An isoleucine on a helix of the target, a DUF2849 domain-containing protein from Alphaproteobacteria, marked the spot where side chains from the first two helices of a 91-residue minibinder converged.

Target sequence: MPAKSVTANRLSDGTVVYLTPGGGWSEYVREADWREDKEEQQALLERGEADVARSIVLDAYLIDVAIGEDGTPWPTRNREVIRSLGPTTRLDLGKQAELEG

Starting binder sequence: SMLEIFTKKFIKFLERIVYTAESLEDAIDYTEYSKNLLEKLYKKIKDEMSDEEKKKSKEMINFFKEKLEKLKKEGSLKPIEVMKKVYDELQ

Folding the sequences together gives this model.
């Protein structure tokens, strides 16, 4: 079964965010909580939707992720790869520069 | 202000589309996603906006609607060139 994580947009500034194991939101997809079990994926989604109801985030939904050898998730669909980029889409700045290491 | 929040997201969507869409399919997908997200954002914040702020916000949503339809109908990346001009003007 494919692994999935929950993503949304932070309401206060529009930043793409990912639900973390601690229950907060991170701008870095590599910090996202992920589950392979369908019932656990639904529970993750419900946690994200609770924060939509609290107006913390907008548009919470599940995305497919691949799990790297280090255990970190990475989006598999092109739109979600693009969404996971940092504050700028330029490859020499932000989140993307950090990932080159 | 609510209009400032909305406008910042509009500009971020322009940036994403212009600098990352490499195919017509990607351009259509991200433009449609951007339109839908702005519509959801508008519904969430419109009650805190003046009539003039609502009008400007709807113009931004309609901008993506029009570009989406042109991308689908014309089958070319010319609408992305228009988006880039708008993005550059807003810097």
């Amino acid at each position: 079964m494919p692994a999935k994580s929950v993503t949304a947009n932070r309401l206060s500034d529009g930043t793409v965010v990912y639900l973390t194991p601690g229950g907060g939101w991170s701008e870095y997809v590599r910090e996202a909580d992920w589950r392979e079990d369908k019932e656990e994926q639904q529970a993750l989604l419900e946690r994200g939707e609770a924060d939509v109801a609290r107006s913390i985030v907008l548009d919470a939904y599940l995305i497919d992720v691949a799990i790297g050898e280090d255990g970190t998730p990475w989006p598999t669909r092109n739109r979600e790869v693009i969404r996971s980029l940092g504050p700028t889409t330029r490859l020499d700045l932000g989140k993307q520069a950090e990932l080159e290491g | 202000s609510m209009l400032e929040i909305f406008t910042k997201k509009f500009i971020k969507f322009l940036e994403r589309i212009v600098y990352t869409a490499e195919s017509l399919e990607d351009a259509i997908d991200y433009t449609e996603y951007s339109k839908n997200l702005l519509e959801k954002l508008y519904k969430k914040i419109k009650d805190e906006m003046s009539d003039e702020e609502k009008k400007k916000s709807k113009e931004m949503i309609n901008f993506f609607k029009e570009k989406l339809e042109k991308l689908k109908k014309e089958g070319s990346l010319k609408p992305i060139e228009v988006m880039k001009k708008v993005y550059d003007e807003l810097q």

All structures and effects described here were computed from models of the interface, and none was measured. Each variant carried one replacement in the binder and was compared with the reference, meaning the best design up to that point.

The first variant put tyrosine in place of Thr20, a helix 1 residue that rested against that isoleucine, target Ile82. Predicted affinity rose relative to the starting design. The tyrosine kept that contact and also reached target Leu85, suggesting that a larger side chain covered this hydrophobic patch better. This variant became the reference.

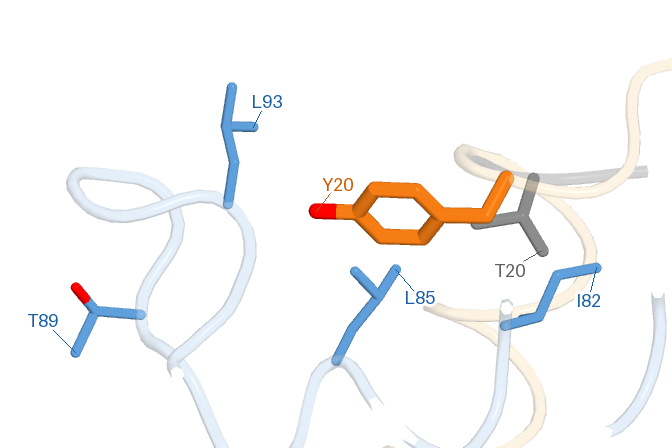
Tyrosine (orange) in place of binder Thr20 (gray), with target Ile82, Leu85, Thr89 and Leu93 in blue. Throughout, dashed lines are the polar contacts of just the one model drawn; the text counts only contacts that most of the models share.

On helix 2, histidine went in place of Asp26, which hydrogen-bonded to target Asn78. In the model, this left the binder far worse at binding. No reliable bound arrangement emerged, but a bulky ring may be a poor substitute for a compact carboxylate beside an amide.

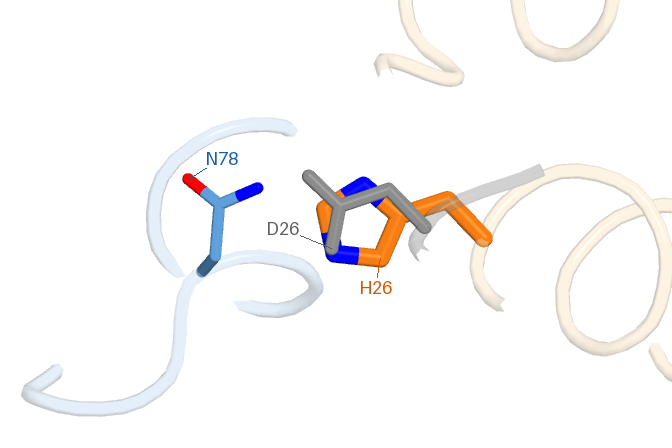
Histidine in place of binder Asp26, beside target Asn78.

Glutamate was tried in place of Tyr87, a helix 4 residue with no consistent target contact. It made predicted binding much weaker. The complex could not be modelled with confidence, and contacts did not explain the loss; the tyrosine may support the binder's own fold.

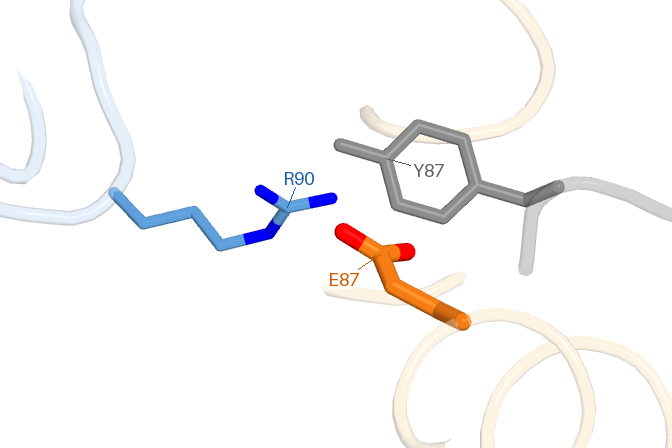
Glutamate in place of binder Tyr87, overlaid on the reference pose near target Arg90.

Binder Tyr30, on helix 2, lay against target Arg79, Ile82 and Arg83. With methionine in its place, computed affinity fell steeply. The binder's placement became uncertain, perhaps because a flexible chain could not supply the broad face of a ring.

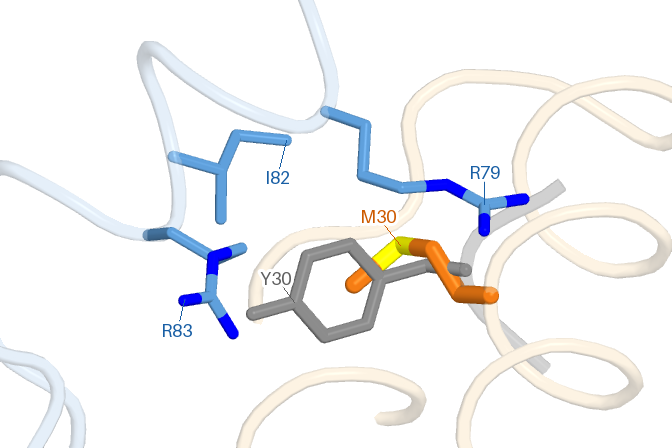
Methionine in place of binder Tyr30, with target Arg79, Ile82 and Arg83.

Next came tyrosine in place of Arg16, which reached from helix 1 to touch target Ile82 and hydrogen-bond to the backbone of Gly86. The modelled binder appeared much poorer at binding and had no dependable pose. Arginine can donate several hydrogen bonds to backbone carbonyls, which tyrosine probably could not imitate.

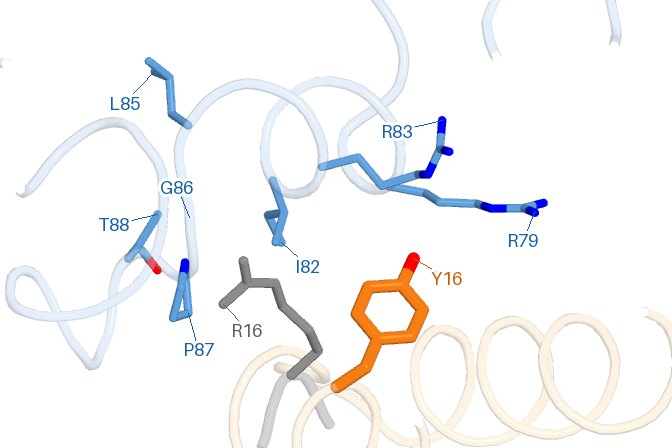
Tyrosine in place of binder Arg16, near target Ile82, Arg83, Leu85 and Gly86.

Lysine went in place of Leu37, a helix 2 residue nestled against target Asn9, Leu58 and Asp59. This weakened predicted binding greatly, leaving no trustworthy complex. Despite the nearby aspartate, the position seemed to suit nonpolar packing more than a charge.

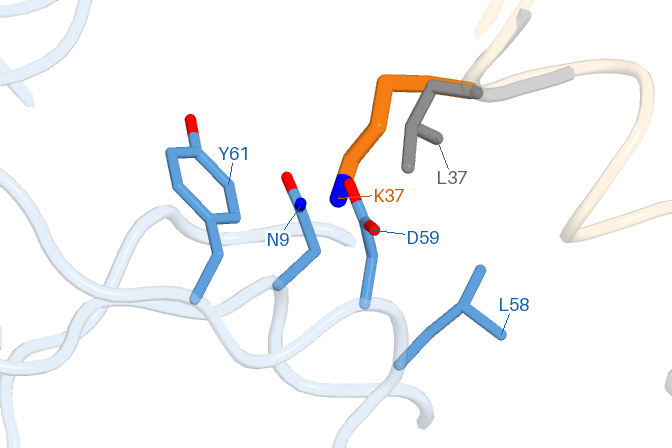
Lysine in place of binder Leu37, overlaid on the reference pose near target Asn9, Leu58 and Asp59.

Further along helix 2, arginine was tried in place of Lys40, which formed a salt bridge with target Asp59. Expected affinity dropped sharply. The bridge survived, but binder Tyr33 and Lys44 lost hydrogen bonds to target Asn9 and Ser55, respectively, and binder Leu37 left target Asp59. Accommodating the larger charged group may have disturbed its neighbors.

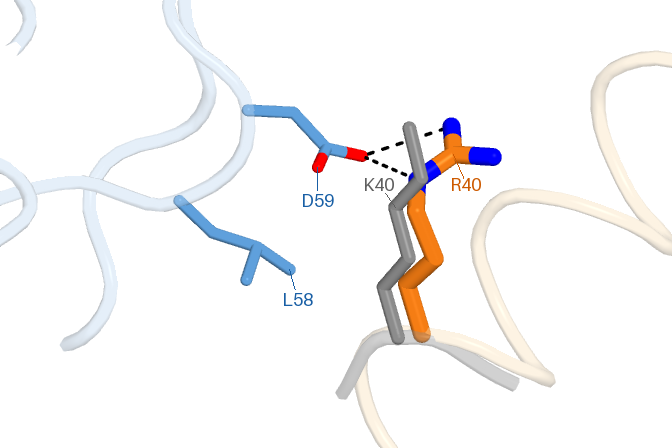
Arginine in place of binder Lys40, with target Leu58 and Asp59.

Another variant put asparagine in place of Lys40, again opposite target Asp59. In the model, the binder emerged far worse at binding. A hydrogen bond replaced the salt bridge, and binder Lys9, Arg16 and Leu37 gave up interactions. A short, neutral amide probably lacked the necessary reach and charge.

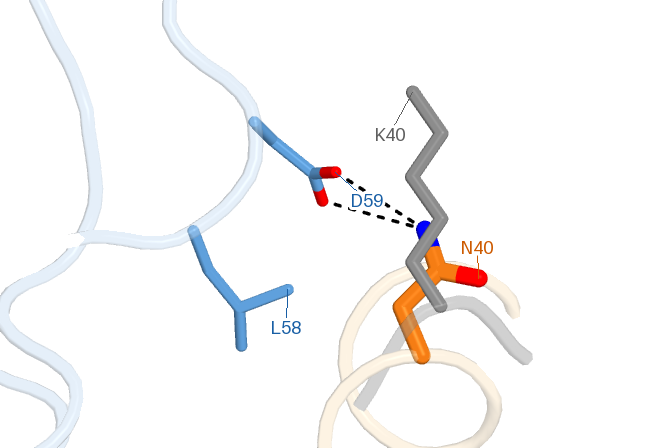
Asparagine in place of binder Lys40, with target Leu58 and Asp59.

In the loop after helix 1, glycine went in place of Ala21, which only grazed target Ile82. The replacement made computed binding weaker. Glycine held no lasting contact, and its flexibility may have loosened the turn between the helices.

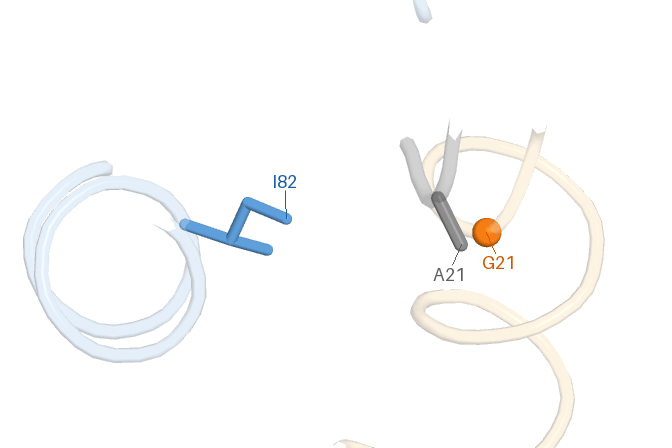
Glycine in place of binder Ala21, near target Ile82.

With tyrosine in place of Lys40, the salt-bridge partner of target Asp59, predicted affinity fell far below that of the reference. No convincing pose was found. Together with arginine and asparagine, this suggested a preference for both the charge and the slender shape of lysine.

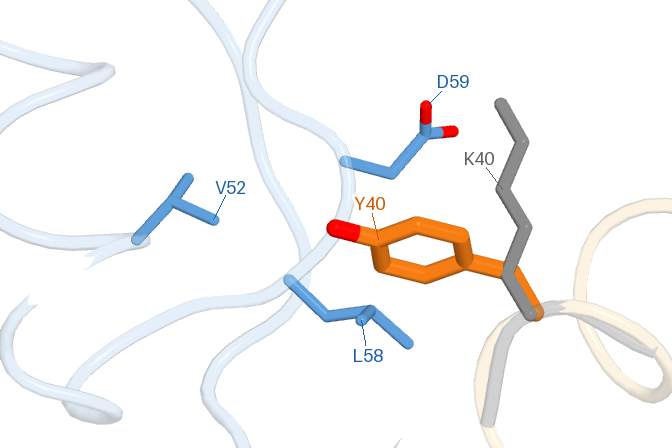
Tyrosine in place of binder Lys40, overlaid on the reference pose near target Val52, Leu58 and Asp59.

Glutamate then went in place of Phe13, a helix 1 residue without a persistent target contact. The modelled binder appeared better at binding. Glutamate made no persistent contact either. Binder Arg16 gained packing against target Arg83 but lost its bond to Gly86, and binder Tyr33 lost its bond to target Asn9. These mixed changes did not readily explain the gain. The new reference carried Glu13 and Tyr20.

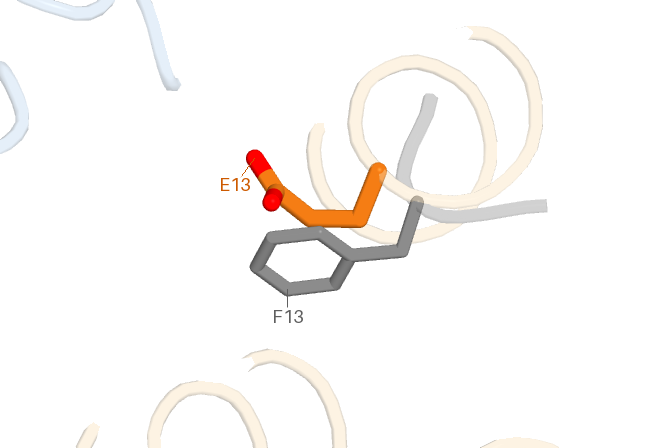
Glutamate in place of binder Phe13, with no target residue close enough to show.

Leucine in place of Glu15, which leaned from helix 1 onto target Pro87, made predicted binding about the same. Leucine did not engage the target, and the binder shifted. Its Lys9 lost hydrogen bonds to target Asn9 and Gly14, while its Phe10 met target Gly14 and Leu58. Gains and losses may have cancelled, and Glu15 was retained.

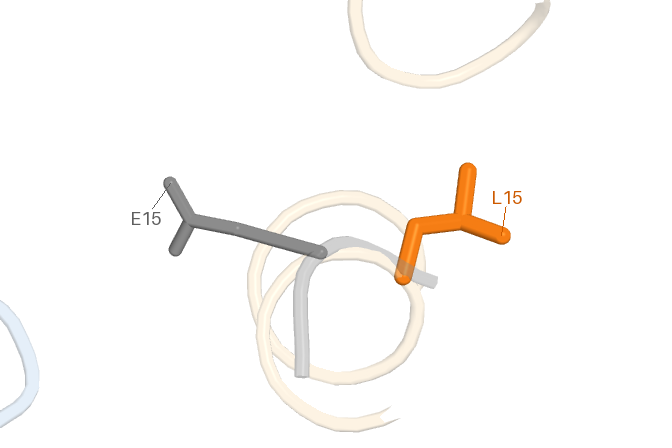
Leucine in place of binder Glu15, with the reference overlaid on the new pose and no target residue nearby.

By now, binder Arg16 touched target Val16 and hydrogen-bonded to the backbone of target Ile82, Arg83 and Leu85. With tryptophan in its place, computed affinity fell heavily. The ring lay against target Arg79 and Ile82 in a shifted pose, without those bonds. As with tyrosine, aromatic bulk apparently could not replace arginine's polar tip.

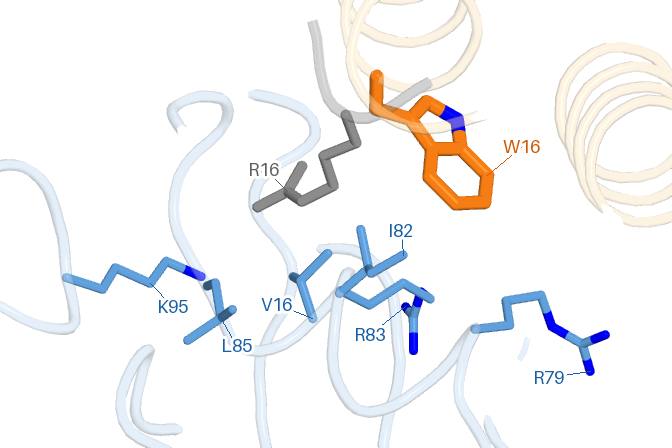
Tryptophan in place of binder Arg16, near target Val16, Arg79, Ile82, Arg83 and Leu85.

Histidine was tried in place of Tyr33, a helix 2 residue that lay along target Arg79 and Arg83 and hydrogen-bonded to the latter. In the model, this left the binder much less able to bind. Histidine preserved those interactions and added target Tyr61, so the contacts offered little explanation. The smaller, more polar ring may have fitted less snugly.

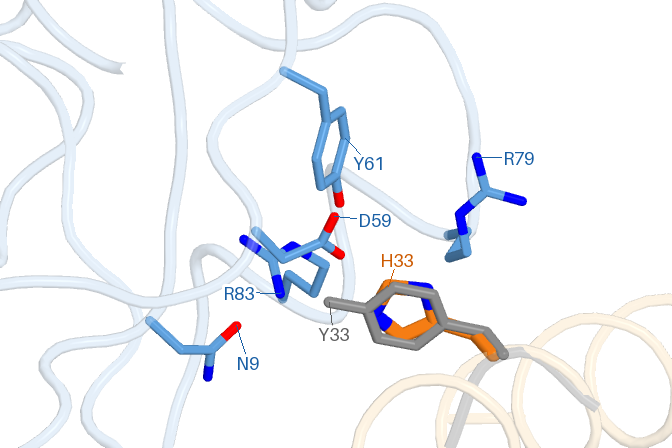
Histidine in place of binder Tyr33, near target Tyr61, Arg79 and Arg83.

Isoleucine in place of Glu15, the neighbor of target Pro87, made expected binding weaker. As with leucine, the side chain disengaged, the pose moved and binder Lys9 lost its hydrogen bonds. This time binder Phe10 met target Asn9 and Leu11. Isoleucine's branching near the backbone suits helices less well, which might explain why it fared worse than leucine.

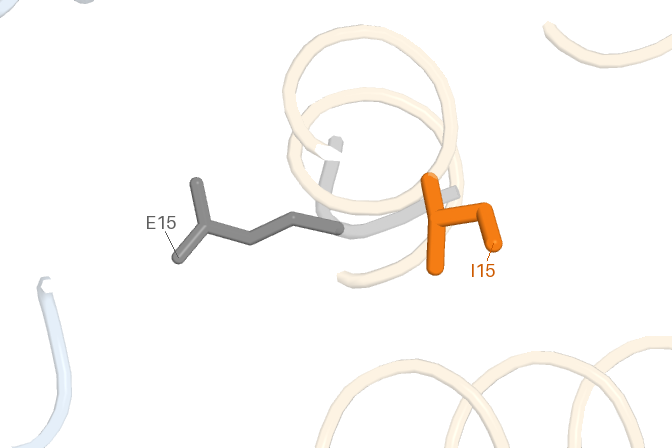
Isoleucine in place of binder Glu15, with the reference overlaid on the new pose and no target residue nearby.

Phenylalanine in place of Tyr33 removed the hydroxyl from the ring beside target Arg79 and Arg83. Predicted affinity declined by a wide margin. The ring touched both arginines and target Tyr61, but the hydrogen bond to Arg83 was gone. Since histidine had kept that bond and also suffered, the position probably needed tyrosine's size and hydroxyl together.

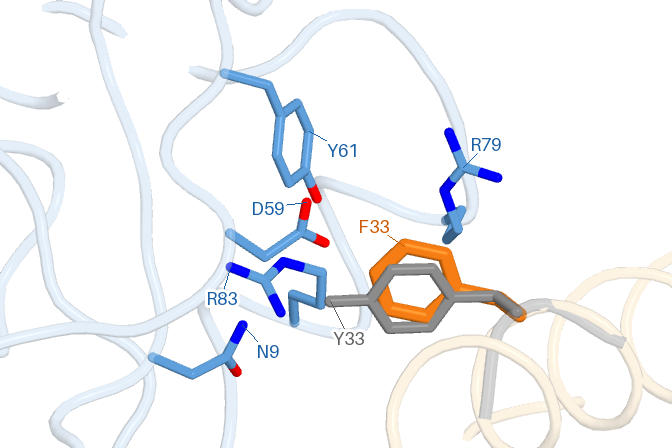
Phenylalanine in place of binder Tyr33, near target Tyr61, Arg79 and Arg83.

Phenylalanine also went in place of Tyr30, which spanned target Arg79, Ile82 and Arg83. The modelled binder appeared worse at binding. The pose shifted, the ring no longer met target Arg83, and binder Arg16 lost its bonds to the target backbone at Arg83 and Leu85. The hydroxyl may have helped seat this region.

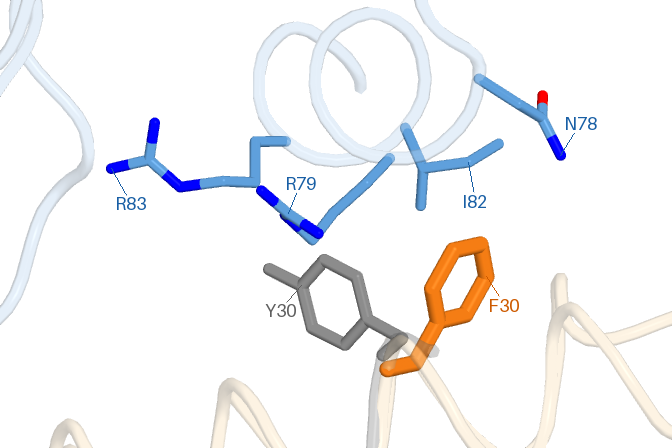
Phenylalanine in place of binder Tyr30, with target Asn78, Arg79, Ile82 and Arg83.

On helix 1, phenylalanine was tried in place of Lys9, which hydrogen-bonded to target Asn9 and the backbone of Gly14. This made predicted binding stronger. The ring settled among target Asn9, Leu11, Asp13, Gly14 and Leu58, while binder Lys8 and Lys12 engaged target Asp13. Broader packing, including against the leucines, probably outweighed the lost hydrogen bonds. Phe9 joined the reference.

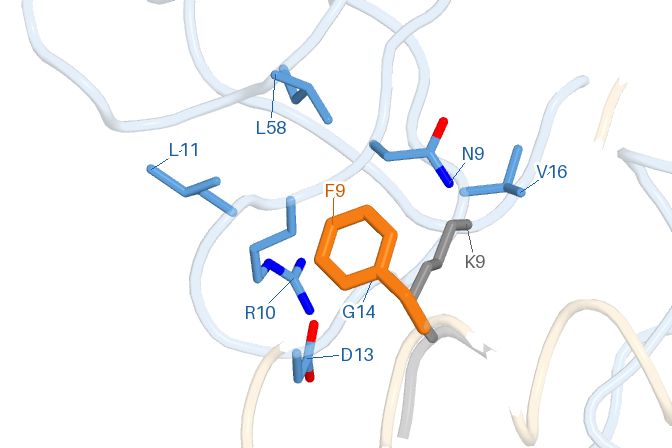
Phenylalanine in place of binder Lys9, among target Asn9, Leu11, Asp13, Gly14 and Leu58.

With isoleucine in place of Tyr30, which still covered target Arg79, Ile82 and Arg83, computed affinity fell. Isoleucine missed target Arg83, and binder Arg16 lost its bond to the backbone of target Leu85. As with methionine and phenylalanine, hydrophobicity alone seemed insufficient here.

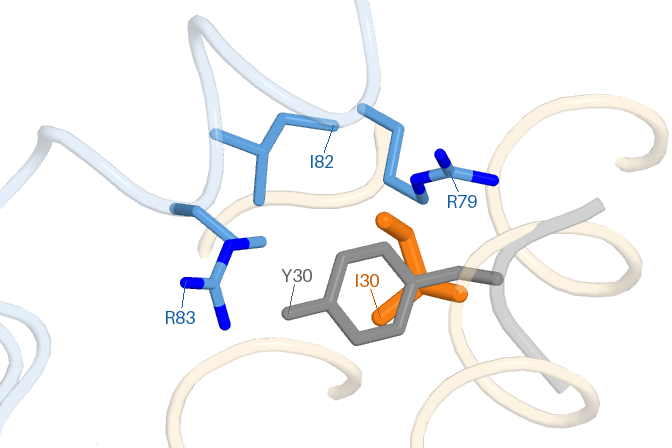
Isoleucine in place of binder Tyr30, with target Arg79, Ile82 and Arg83.

The best design overall combined phenylalanine in place of Lys9, glutamate in place of Phe13 and tyrosine in place of Thr20. Its interface was modelled with confidence, and it was predicted to bind far better than the starting design.

Final binder sequence: SMLEIFTKFFIKELERIVYYAESLEDAIDYTEYSKNLLEKLYKKIKDEMSDEEKKKSKEMINFFKEKLEKLKKEGSLKPIEVMKKVYDELQ

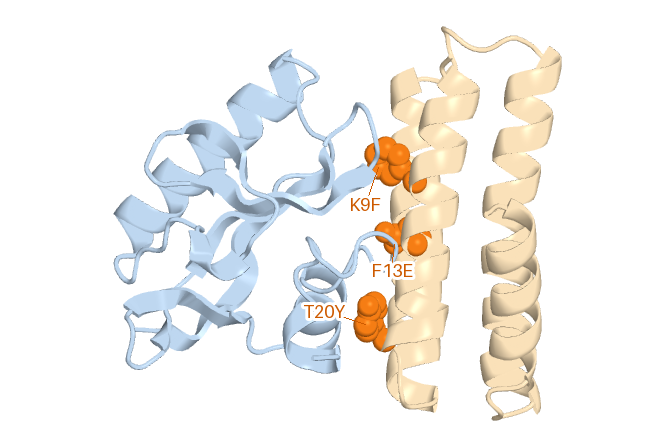
The final complex, with the target pale blue, the binder pale orange and the side chains that differ from the start as orange spheres.

For this target, the predictions favored aromatic rings at binder positions 9 and 20: phenylalanine against target Leu11 and Leu58, and tyrosine against target Ile82 and Leu85. Between them, they preferred glutamate to phenylalanine at binder position 13, for unclear reasons, and arginine at 16 to bond with the target backbone. On helix 2, they favored binder Asp26 opposite target Asn78, binder Tyr30 and Tyr33 against target Arg79 and Arg83, a nonpolar binder Leu37, and binder Lys40 paired with target Asp59.

The replacements to avoid, by the same predictions, were aromatic rings at binder positions 16, 26 and 40, lysine at 37 and isoleucine at 15. Even close substitutes for the helix 2 tyrosines or Lys40 were costly. The models also favored keeping binder Ala21 and Tyr87, although these made little or no contact with the target.